# Side-chain changes in a minibinder against a Streptomyces phosphatase family protein

The target was a low molecular weight phosphatase family protein from Streptomyces, and the sequence used may represent one domain of it.

Target sequence: MAEDRVEQPDRELTVLFVCTGNMHRSVLAERLLAPKLPAARVRSAGTEADGRVGMDPATRSVLRQLGAEGGEFASRRLTAELVAGSDLVLGMEREHREAAVRLSPGSLRRCFTLKEFLRLDGDADRRGAVAPVPPAADGIADPWGQSYDVLRACAEELDRLTADVAVLLRA

The site combined helical residues (Pro57, Ala58, Arg60, Ser61, Arg64, Gln65, Tyr148 and Asp149) with loop residues (Met23, Asp50, Val53, Met55, Asp56 and Trp144 through Ser147). The binder was a 75-residue minibinder that faced this surface mainly through its second, third and fourth helices.

Starting design: MKKYNKKYSEKAIELAEKLLEKYKEGNKDPPYVILGNDKLESLTDEEIAVIYDIFPALRENYEKGEEILKEIKKA

A model of the two together, with the target as the first chain:
């Protein structure tokens, strides 16, 4: 029997992106981060997702334009199990971070908004040590109901932000 | 307006017409709900962009949606 050592991880890092519907922002973030951080398991969920909806063709289209793949997809509802089972939870807006914490209070130090995570260099202790920012500075606006150009701009921003997340997580 | 000067398939035009009619009837659902993923996934990226430009966030201006439809038909 091969010997097990506590210092060797048996599982990959799990990152969970959270938005409201699991139709645009969290899907984009998931599919844009995954190829940048292949050693991690990257997932997404929505606080109000119904779990029956395949990927929006416009989302698939903008992913294709950015060199990412849509693949098989079905929206999913955020659950306490998903939050508790994730090493890092990244909400698109503060309300998504708060929803994750409410579902799994023990996960507080692993829950951020995406922009907050980057602003704090991934360190929950900096949350109390640095000056606060307005909620909009920590959020990514919902492109739902907007034009294709707005969705593409959202995807381009998430492409840049997930690149920064990948760098931070590899460090 | 002039950015819709490419040739679009007959299928894309028919879907755009259906979508605009649904919005005029007061439907507020996104295109993938109204038309279905299978139909939209058969379109080019440019055609999908046009379909989503007609989407209800722009419907506050039905004239713009109708102008878009006229432009794609002329090409």
């Amino acid at each position: 029997m091969a010997e097990d050592r506590v210092e060797q991880p048996d599982r990959e890092l799990t990152v969970l992106f959270v938005c409201t519907g699991n139709m645009h922002r969290s899907v984009l973030a998931e599919r844009l981060l995954a190829p940048k951080l292949p050693a991690a398991r990257v997932r997404s969920a929505g606080t109000e997702a119904d779990g029956r909806v395949g990927m929006d063709p416009a989302t698939r289209s903008v992913l294709r334009q950015l060199g990412a793949e849509g693949g098989e997809f079905a929206s999913r509802r955020l659950t306490a199990e998903l939050v508790a089972g994730s090493d890092l939870v990244l909400g698109m807006e503060r309300e998504h971070r708060e929803a994750a914490v409410r579902l799994s209070p023990g996960s507080l130090r692993r829950c951020f908004t995406l922009k907050e995570f980057l602003r704090l260099d991934g360190d929950a202790d900096r949350r109390g040590a640095v000056a606060p920012v307005p909620p909009a500075a920590d959020g990514i606006a919902d492109p739902w109901g907007q034009s294709y150009d707005v969705l593409r701009a959202c995807a381009e921003e998430l492409d840049r932000l997930t690149a920064d997340v990948a760098v931070l997580l590899r460090a | 307006m002039k950015k819709y000067n490419k040739k679009y398939s007959e299928k894309a035009i028919e879907l755009a017409e259906k979508l605009l009619e649904k919005y005029k009837e007061g439907n507020k659902d996104p295109p993938y709900v109204i038309l279905g993923n299978d139909k939209l996934e058969s379109l080019t990226d440019e055609e999908i962009a046009v379909i989503y430009d007609i989407f209800p966030a722009l419907r506050e201006n039905y004239e713009k949606g109708e102008e878009i439809l006229k432009e794609i038909k002329k090409a």

All structures and binding effects described here were predicted by computation, and none was measured. In each round, a script made one or more changes to the best design so far.

## Round 1: P56G

Here P56G was examined, and predicted binding to the target was greatly diminished by it. Binder Pro56, in the fourth helix, had made no steady contact with the target, yet the glycine variant could not be placed with confidence. Glycine loosens the backbone, but the contacts did not explain the loss. The starting design was retained.

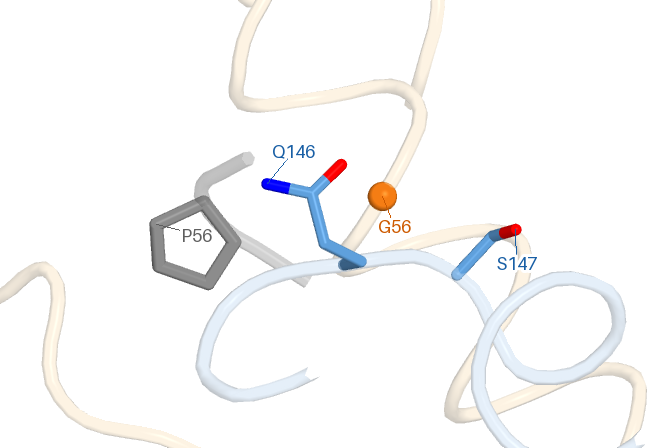
P56G, laid onto the earlier design's pose, is shown near target Gln146 and Ser147, with the old side chain in gray, the new residue in orange and target residues in blue. Only one of the repeated predictions is pictured each time, with dashes for its possible hydrogen bonds; a bond that most other predictions lack is treated as absent in the text.

## Round 2: L40V, D45N and A49F

Judged against the best design so far, L40V, D45N and A49F together conferred much weaker predicted binding. Binder Leu40, in the third helix, had rested on target Pro57. In the fourth helix, Asp45 had formed a hydrogen bond with target Ser61 and a salt bridge with Arg64, while Ala49 had lain against target Tyr148.

No reliable pose emerged. The shorter valine, the lost charge or the bulky phenylalanine could each have been responsible, and all three were discarded.

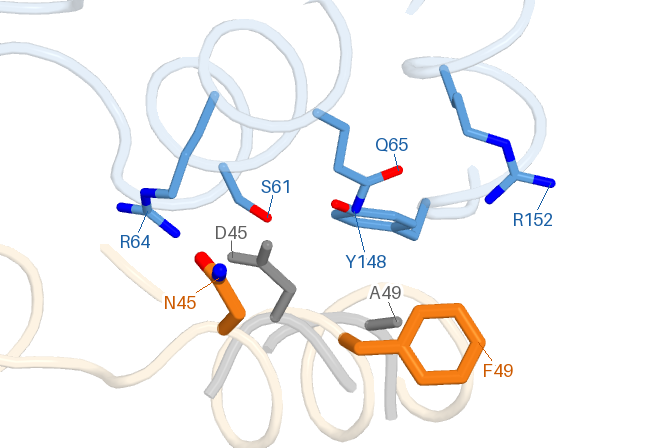
D45N and A49F are overlaid on the earlier pose, with target Ser61, Arg64, Gln65, Tyr148 and Arg152.

## Round 3: P30G

As a result of P30G, computed affinity decreased sharply. Binder Pro30, a loop residue, had only grazed target Trp144, and the variant had no dependable placement. So light a contact suggested that proline might also serve to stiffen the loop, which glycine cannot do. Pro30 was kept.

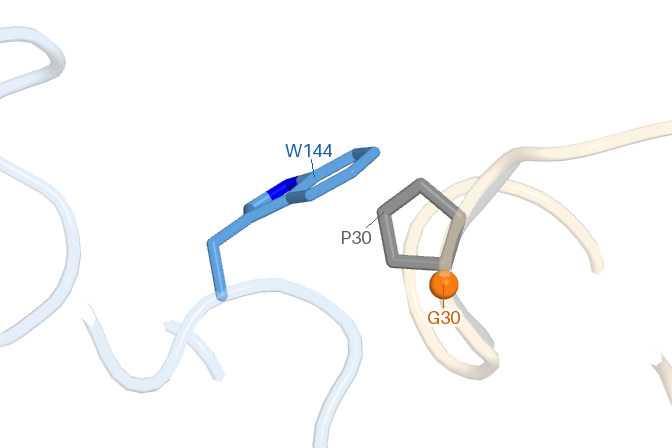
P30G is superimposed on the earlier pose beside target Trp144.

## Round 4: K28R, D45L and A57S

When K28R, D45L and A57S were introduced into the best design so far, predicted binding declined steeply. Neither binder Lys28, in a loop, nor binder Ala57, in the fourth helix, had touched the target consistently. Leucine at position 45 could supply neither the hydrogen bond to target Ser61 nor the salt bridge to Arg64.

The variant's position on the target was uncertain. D45L was the likeliest cause, although this round did not isolate it, and none of the changes was kept.

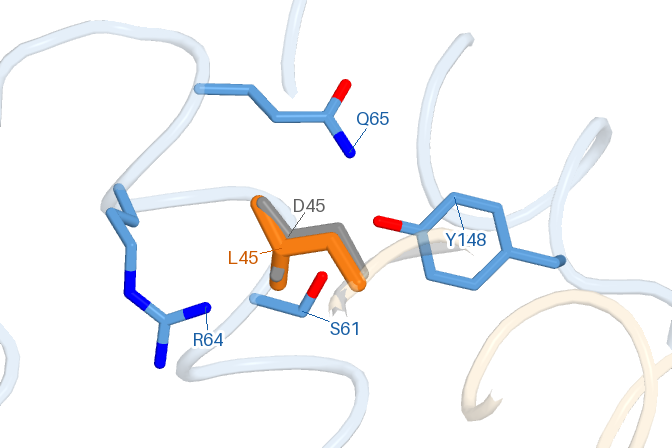
D45L is laid onto the earlier pose among target Ser61, Arg64, Gln65 and Tyr148.

## Round 5: D29E, N37S and P56G

Relative to the best design so far, D29E, N37S and P56G made the design a better predicted binder. Binder loop position 29 had no steady target contact before or after. In the third helix, Ser37 still lay against target Pro57 but lacked the hydrogen bond that Asn37 had made to the backbone of target Met55. Gly56 brushed target Gly145, Gln146 and Ser147, and the unchanged binder Arg59 now packed against Gly145 and hydrogen-bonded to its backbone.

A closer fit to this target loop may have outweighed the lost hydrogen bond. No single change could be credited, and since P56G alone had fared badly, its effect appeared to depend on its companions. All three were carried forward.

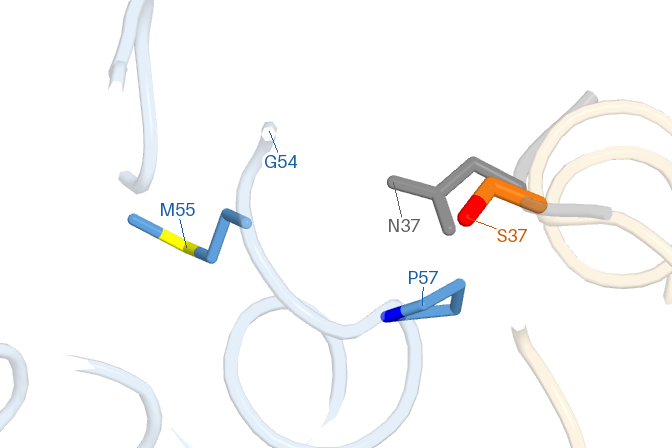
N37S is shown with target Gly54, Met55 and Pro57.

## Round 6: E41I

Here E41I was examined, and modelled binding was strongly diminished by it. Binder Glu41, in the third helix, had both packed against target Pro57 and formed a salt bridge with Arg60. The isoleucine variant yielded no trustworthy pose. Isoleucine offers a nonpolar surface but cannot pair with arginine, so the charge was probably important. Glu41 was retained.

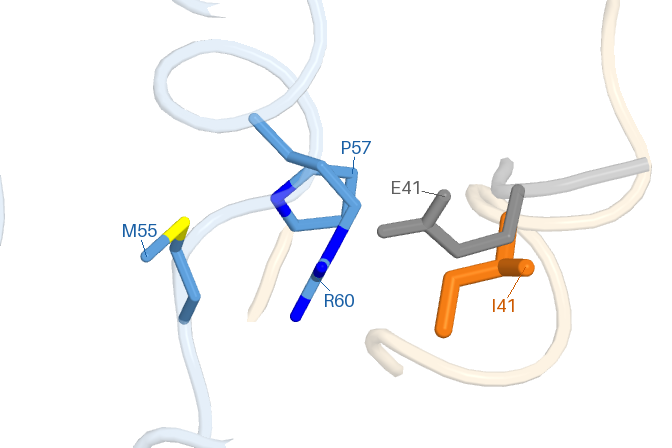
E41I is shown with target Met55, Pro57 and Arg60.

## Round 7: F55Y

Judged against the best design so far, F55Y conferred greatly improved predicted binding. Both rings at this fourth-helix position lay against target Gly145, whose lack of a side chain leaves backbone exposed to a flat aromatic face. Elsewhere, binder Pro30 now packed against target Trp144.

No hydrogen bond to the target was seen for the added hydroxyl, so the contacts explained the gain only in part. Tyrosine may have seated the binder more snugly against this loop. The change was adopted.

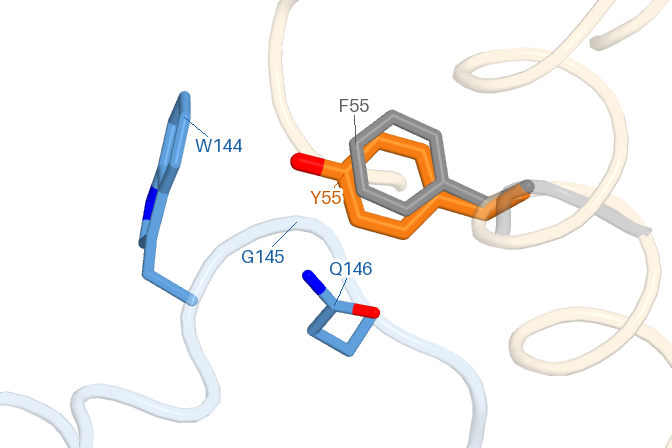
F55Y is shown with target Trp144, Gly145 and Gln146.

## Round 8: K6F

As a result of K6F, predicted affinity held about level. Neither lysine nor phenylalanine at this binder loop position made a steady target contact, which probably explained why so different a side chain mattered so little. The change was not carried forward.

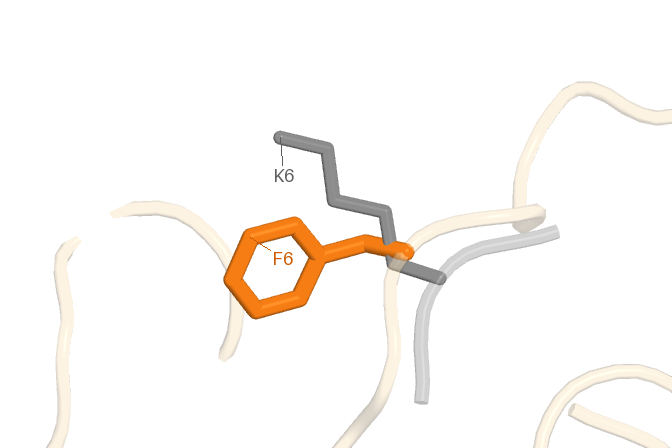
K6F is shown with no target residue close enough to be drawn.

## Round 9: Y32E

When Y32E was introduced, computed binding declined severely. Binder Tyr32, in the second helix, had spread its ring across target Met23, Asp56 and Pro57. The variant could not be positioned reliably. Glutamate lacks that broad packing surface and would bring a negative charge near Asp56, and either feature could have been harmful. Tyr32 stayed.

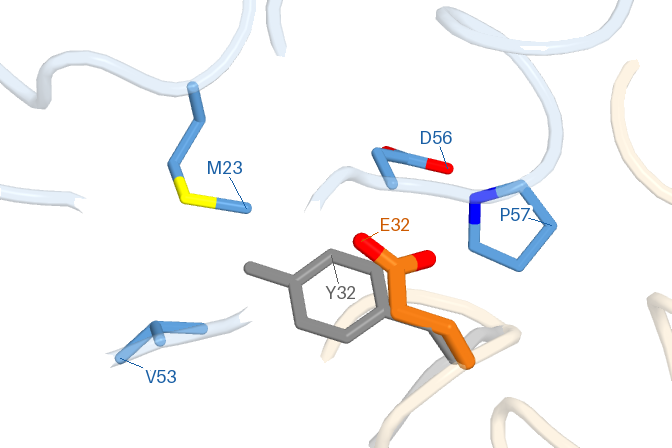
Y32E is overlaid on the earlier pose with target Met23, Val53, Asp56 and Pro57.

## Round 10: P30G

Relative to the best design so far, P30G made the design a far poorer predicted binder. Binder Pro30 by now packed against target Trp144, and its replacement again left the pose unresolved. Together with round 3, this suggested that the proline ring was useful for loop rigidity, for contact with the tryptophan, or for both. The change was rejected.

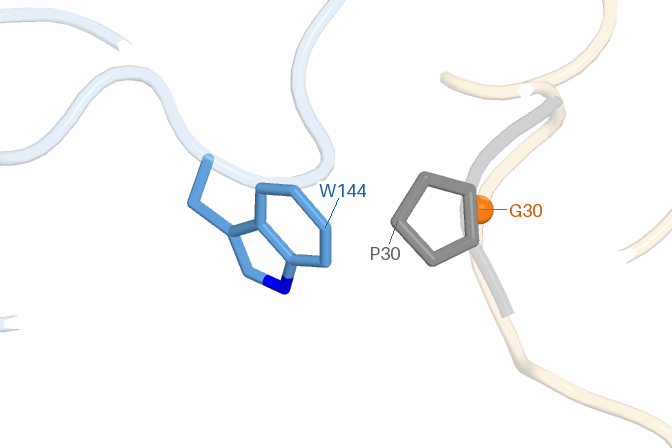
P30G is shown beside target Trp144.

## Round 11: D45N

Here D45N was examined on its own, and predicted binding was greatly diminished by it. Binder Asn45 kept the hydrogen bond to target Ser61, but the salt bridge to Arg64 became an ordinary hydrogen bond. Because asparagine closely matches aspartate in size and shape, the result pointed to the negative charge as the important feature. Asp45 was retained.

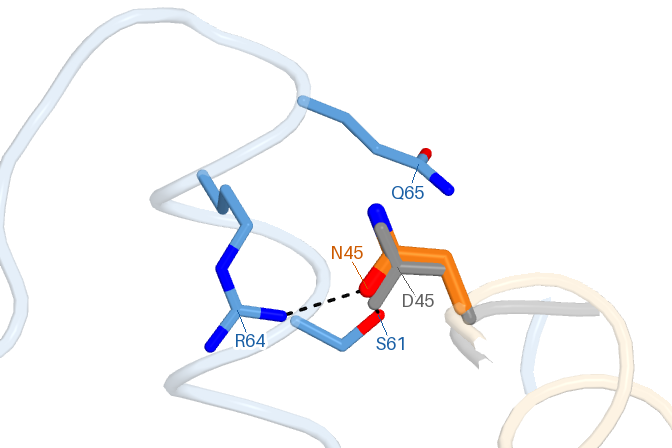
D45N is shown with target Ser61, Arg64 and Gln65.

## Round 12: V33K

Judged against the best design so far, V33K conferred improved predicted binding. Binder Val33, in the second helix, had made no steady target contact, whereas the longer lysine just reached target Asp50. Attraction between the opposite charges may have helped, although the contact was slight and no salt bridge was seen. Lys33 was carried forward.

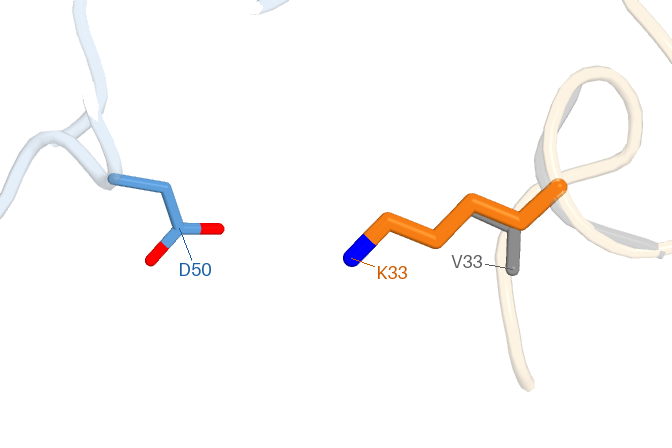
V33K is shown with target Asp50.

## Round 13: K3R, Y32H and D53E

As a result of K3R, Y32H and D53E, modelled affinity decreased greatly. Binder Lys3, in a loop, had formed a salt bridge with target Asp149, and Tyr32 had covered target Met23, Asp56 and Pro57. Binder Asp53, in the fourth helix, had hydrogen-bonded to the backbone of target Tyr148 while lying near the like-charged Asp149.

Although each change was fairly conservative, no convincing pose was obtained. Loss of the large tyrosine ring would fit round 9, but the altered reach at positions 3 and 53 could also have mattered. All three were discarded.

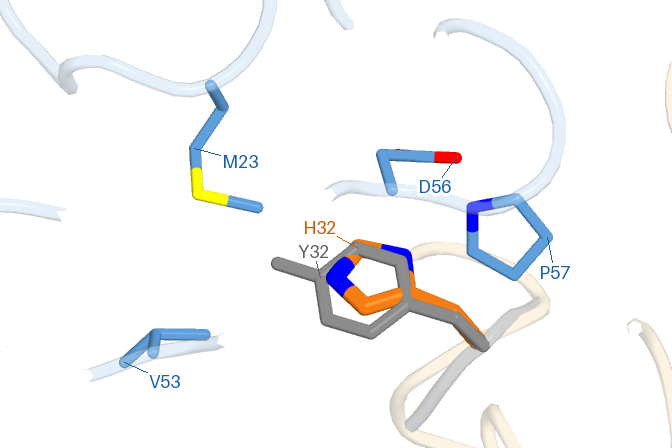
Y32H is shown with target Met23, Val53, Asp56 and Pro57.

## Round 14: E41R, I48K and Y55F

When E41R, I48K and Y55F were introduced, predicted binding declined steeply, and the binder had no well-defined placement. E41R put a positive charge where glutamate had paired with target Arg60. I48K placed another in the fourth helix, where isoleucine had nestled against target Ala58 and Ser61. Y55F undid the gain of round 7 in sequence terms, restoring phenylalanine opposite target Gly145. Each was a plausible liability, their shares could not be separated, and none was kept.

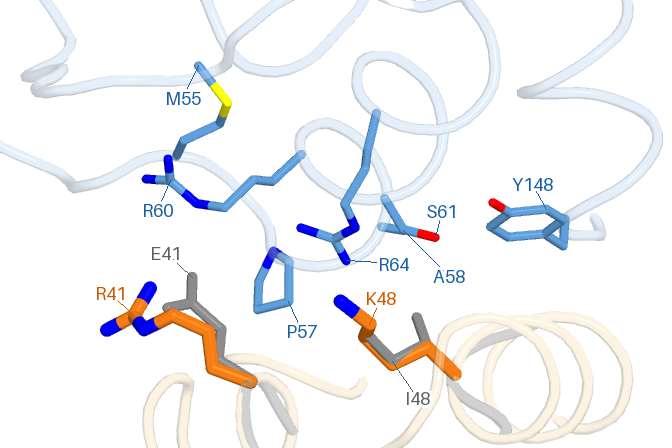
I48K and E41R are laid onto the earlier pose, with target residues including Pro57, Ala58, Arg60, Ser61 and Arg64.

## Round 15: D45L

Relative to the best design so far, D45L made the design a much poorer predicted binder. Binder Leu45 rested against target Ser61, but both the hydrogen bond and the salt bridge to Arg64 were gone, and binder Ile48 lost its own contact with Ser61. As with asparagine, a neutral side chain appeared unable to replace the charge pair. Asp45 was kept.

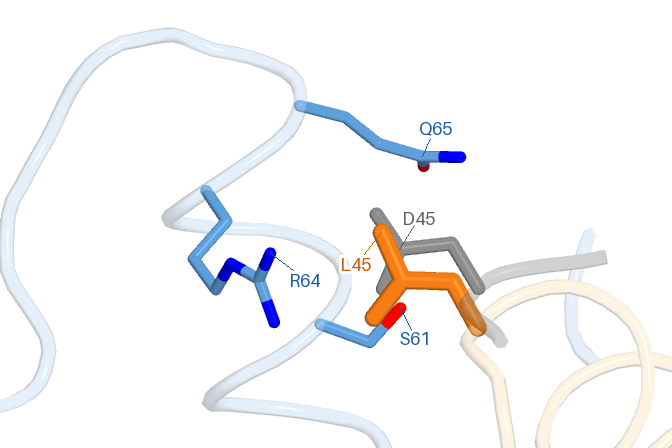
D45L is shown with target Ser61, Arg64 and Gln65.

## The final design

The best design overall came from round 12 and carried D29E, V33K, N37S, F55Y and P56G. It was predicted to bind far better than the starting design, and its interface was modelled with confidence.

Final design: MKKYNKKYSEKAIELAEKLLEKYKEGNKEPPYKILGSDKLESLTDEEIAVIYDIYGALRENYEKGEEILKEIKKA

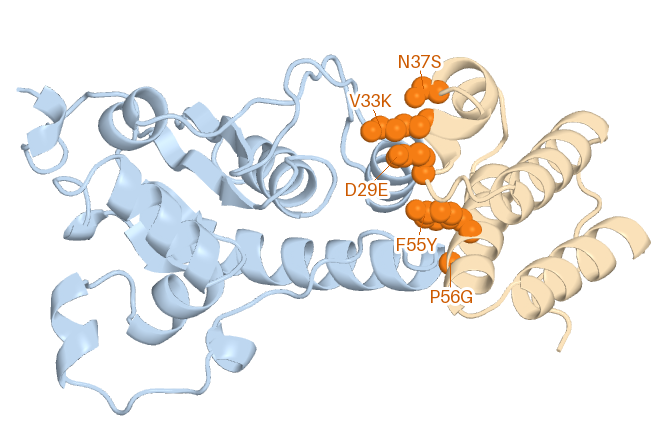
The whole final complex is shown with the target in pale blue, the binder in pale orange and the side chains that differ from the start as orange spheres.

## What the target wants from a binder

The predictions favored acidic side chains at binder positions 41 and 45, opposite target Arg60 and Arg64. They also favored tyrosine at 32 over target Met23, Asp56 and Pro57, tyrosine rather than phenylalanine at 55 against target Gly145, and proline at 30 beside target Trp144. Lysine at 33, near target Asp50, gave a smaller gain. Glu29, Ser37 and Gly56 were favored only as a set.

Other modelled contacts were never tested singly. Binder Leu40, Ile48, Ala49 and Tyr52 packed across target Pro57, Ala58 and Tyr148, with Tyr52 also hydrogen-bonding to target Asp56. Binder Lys3 paired with target Asp149, while Asp53 and Arg59 hydrogen-bonded to the backbone of target Tyr148 and Gly145, respectively.

The predictions argued against removing the negative charge at binder position 41 or 45, even with a near match such as Asn45. They likewise disfavored trading Tyr32 for a smaller polar side chain, placing glycine at 30, or introducing glycine at 56 alone into the starting design.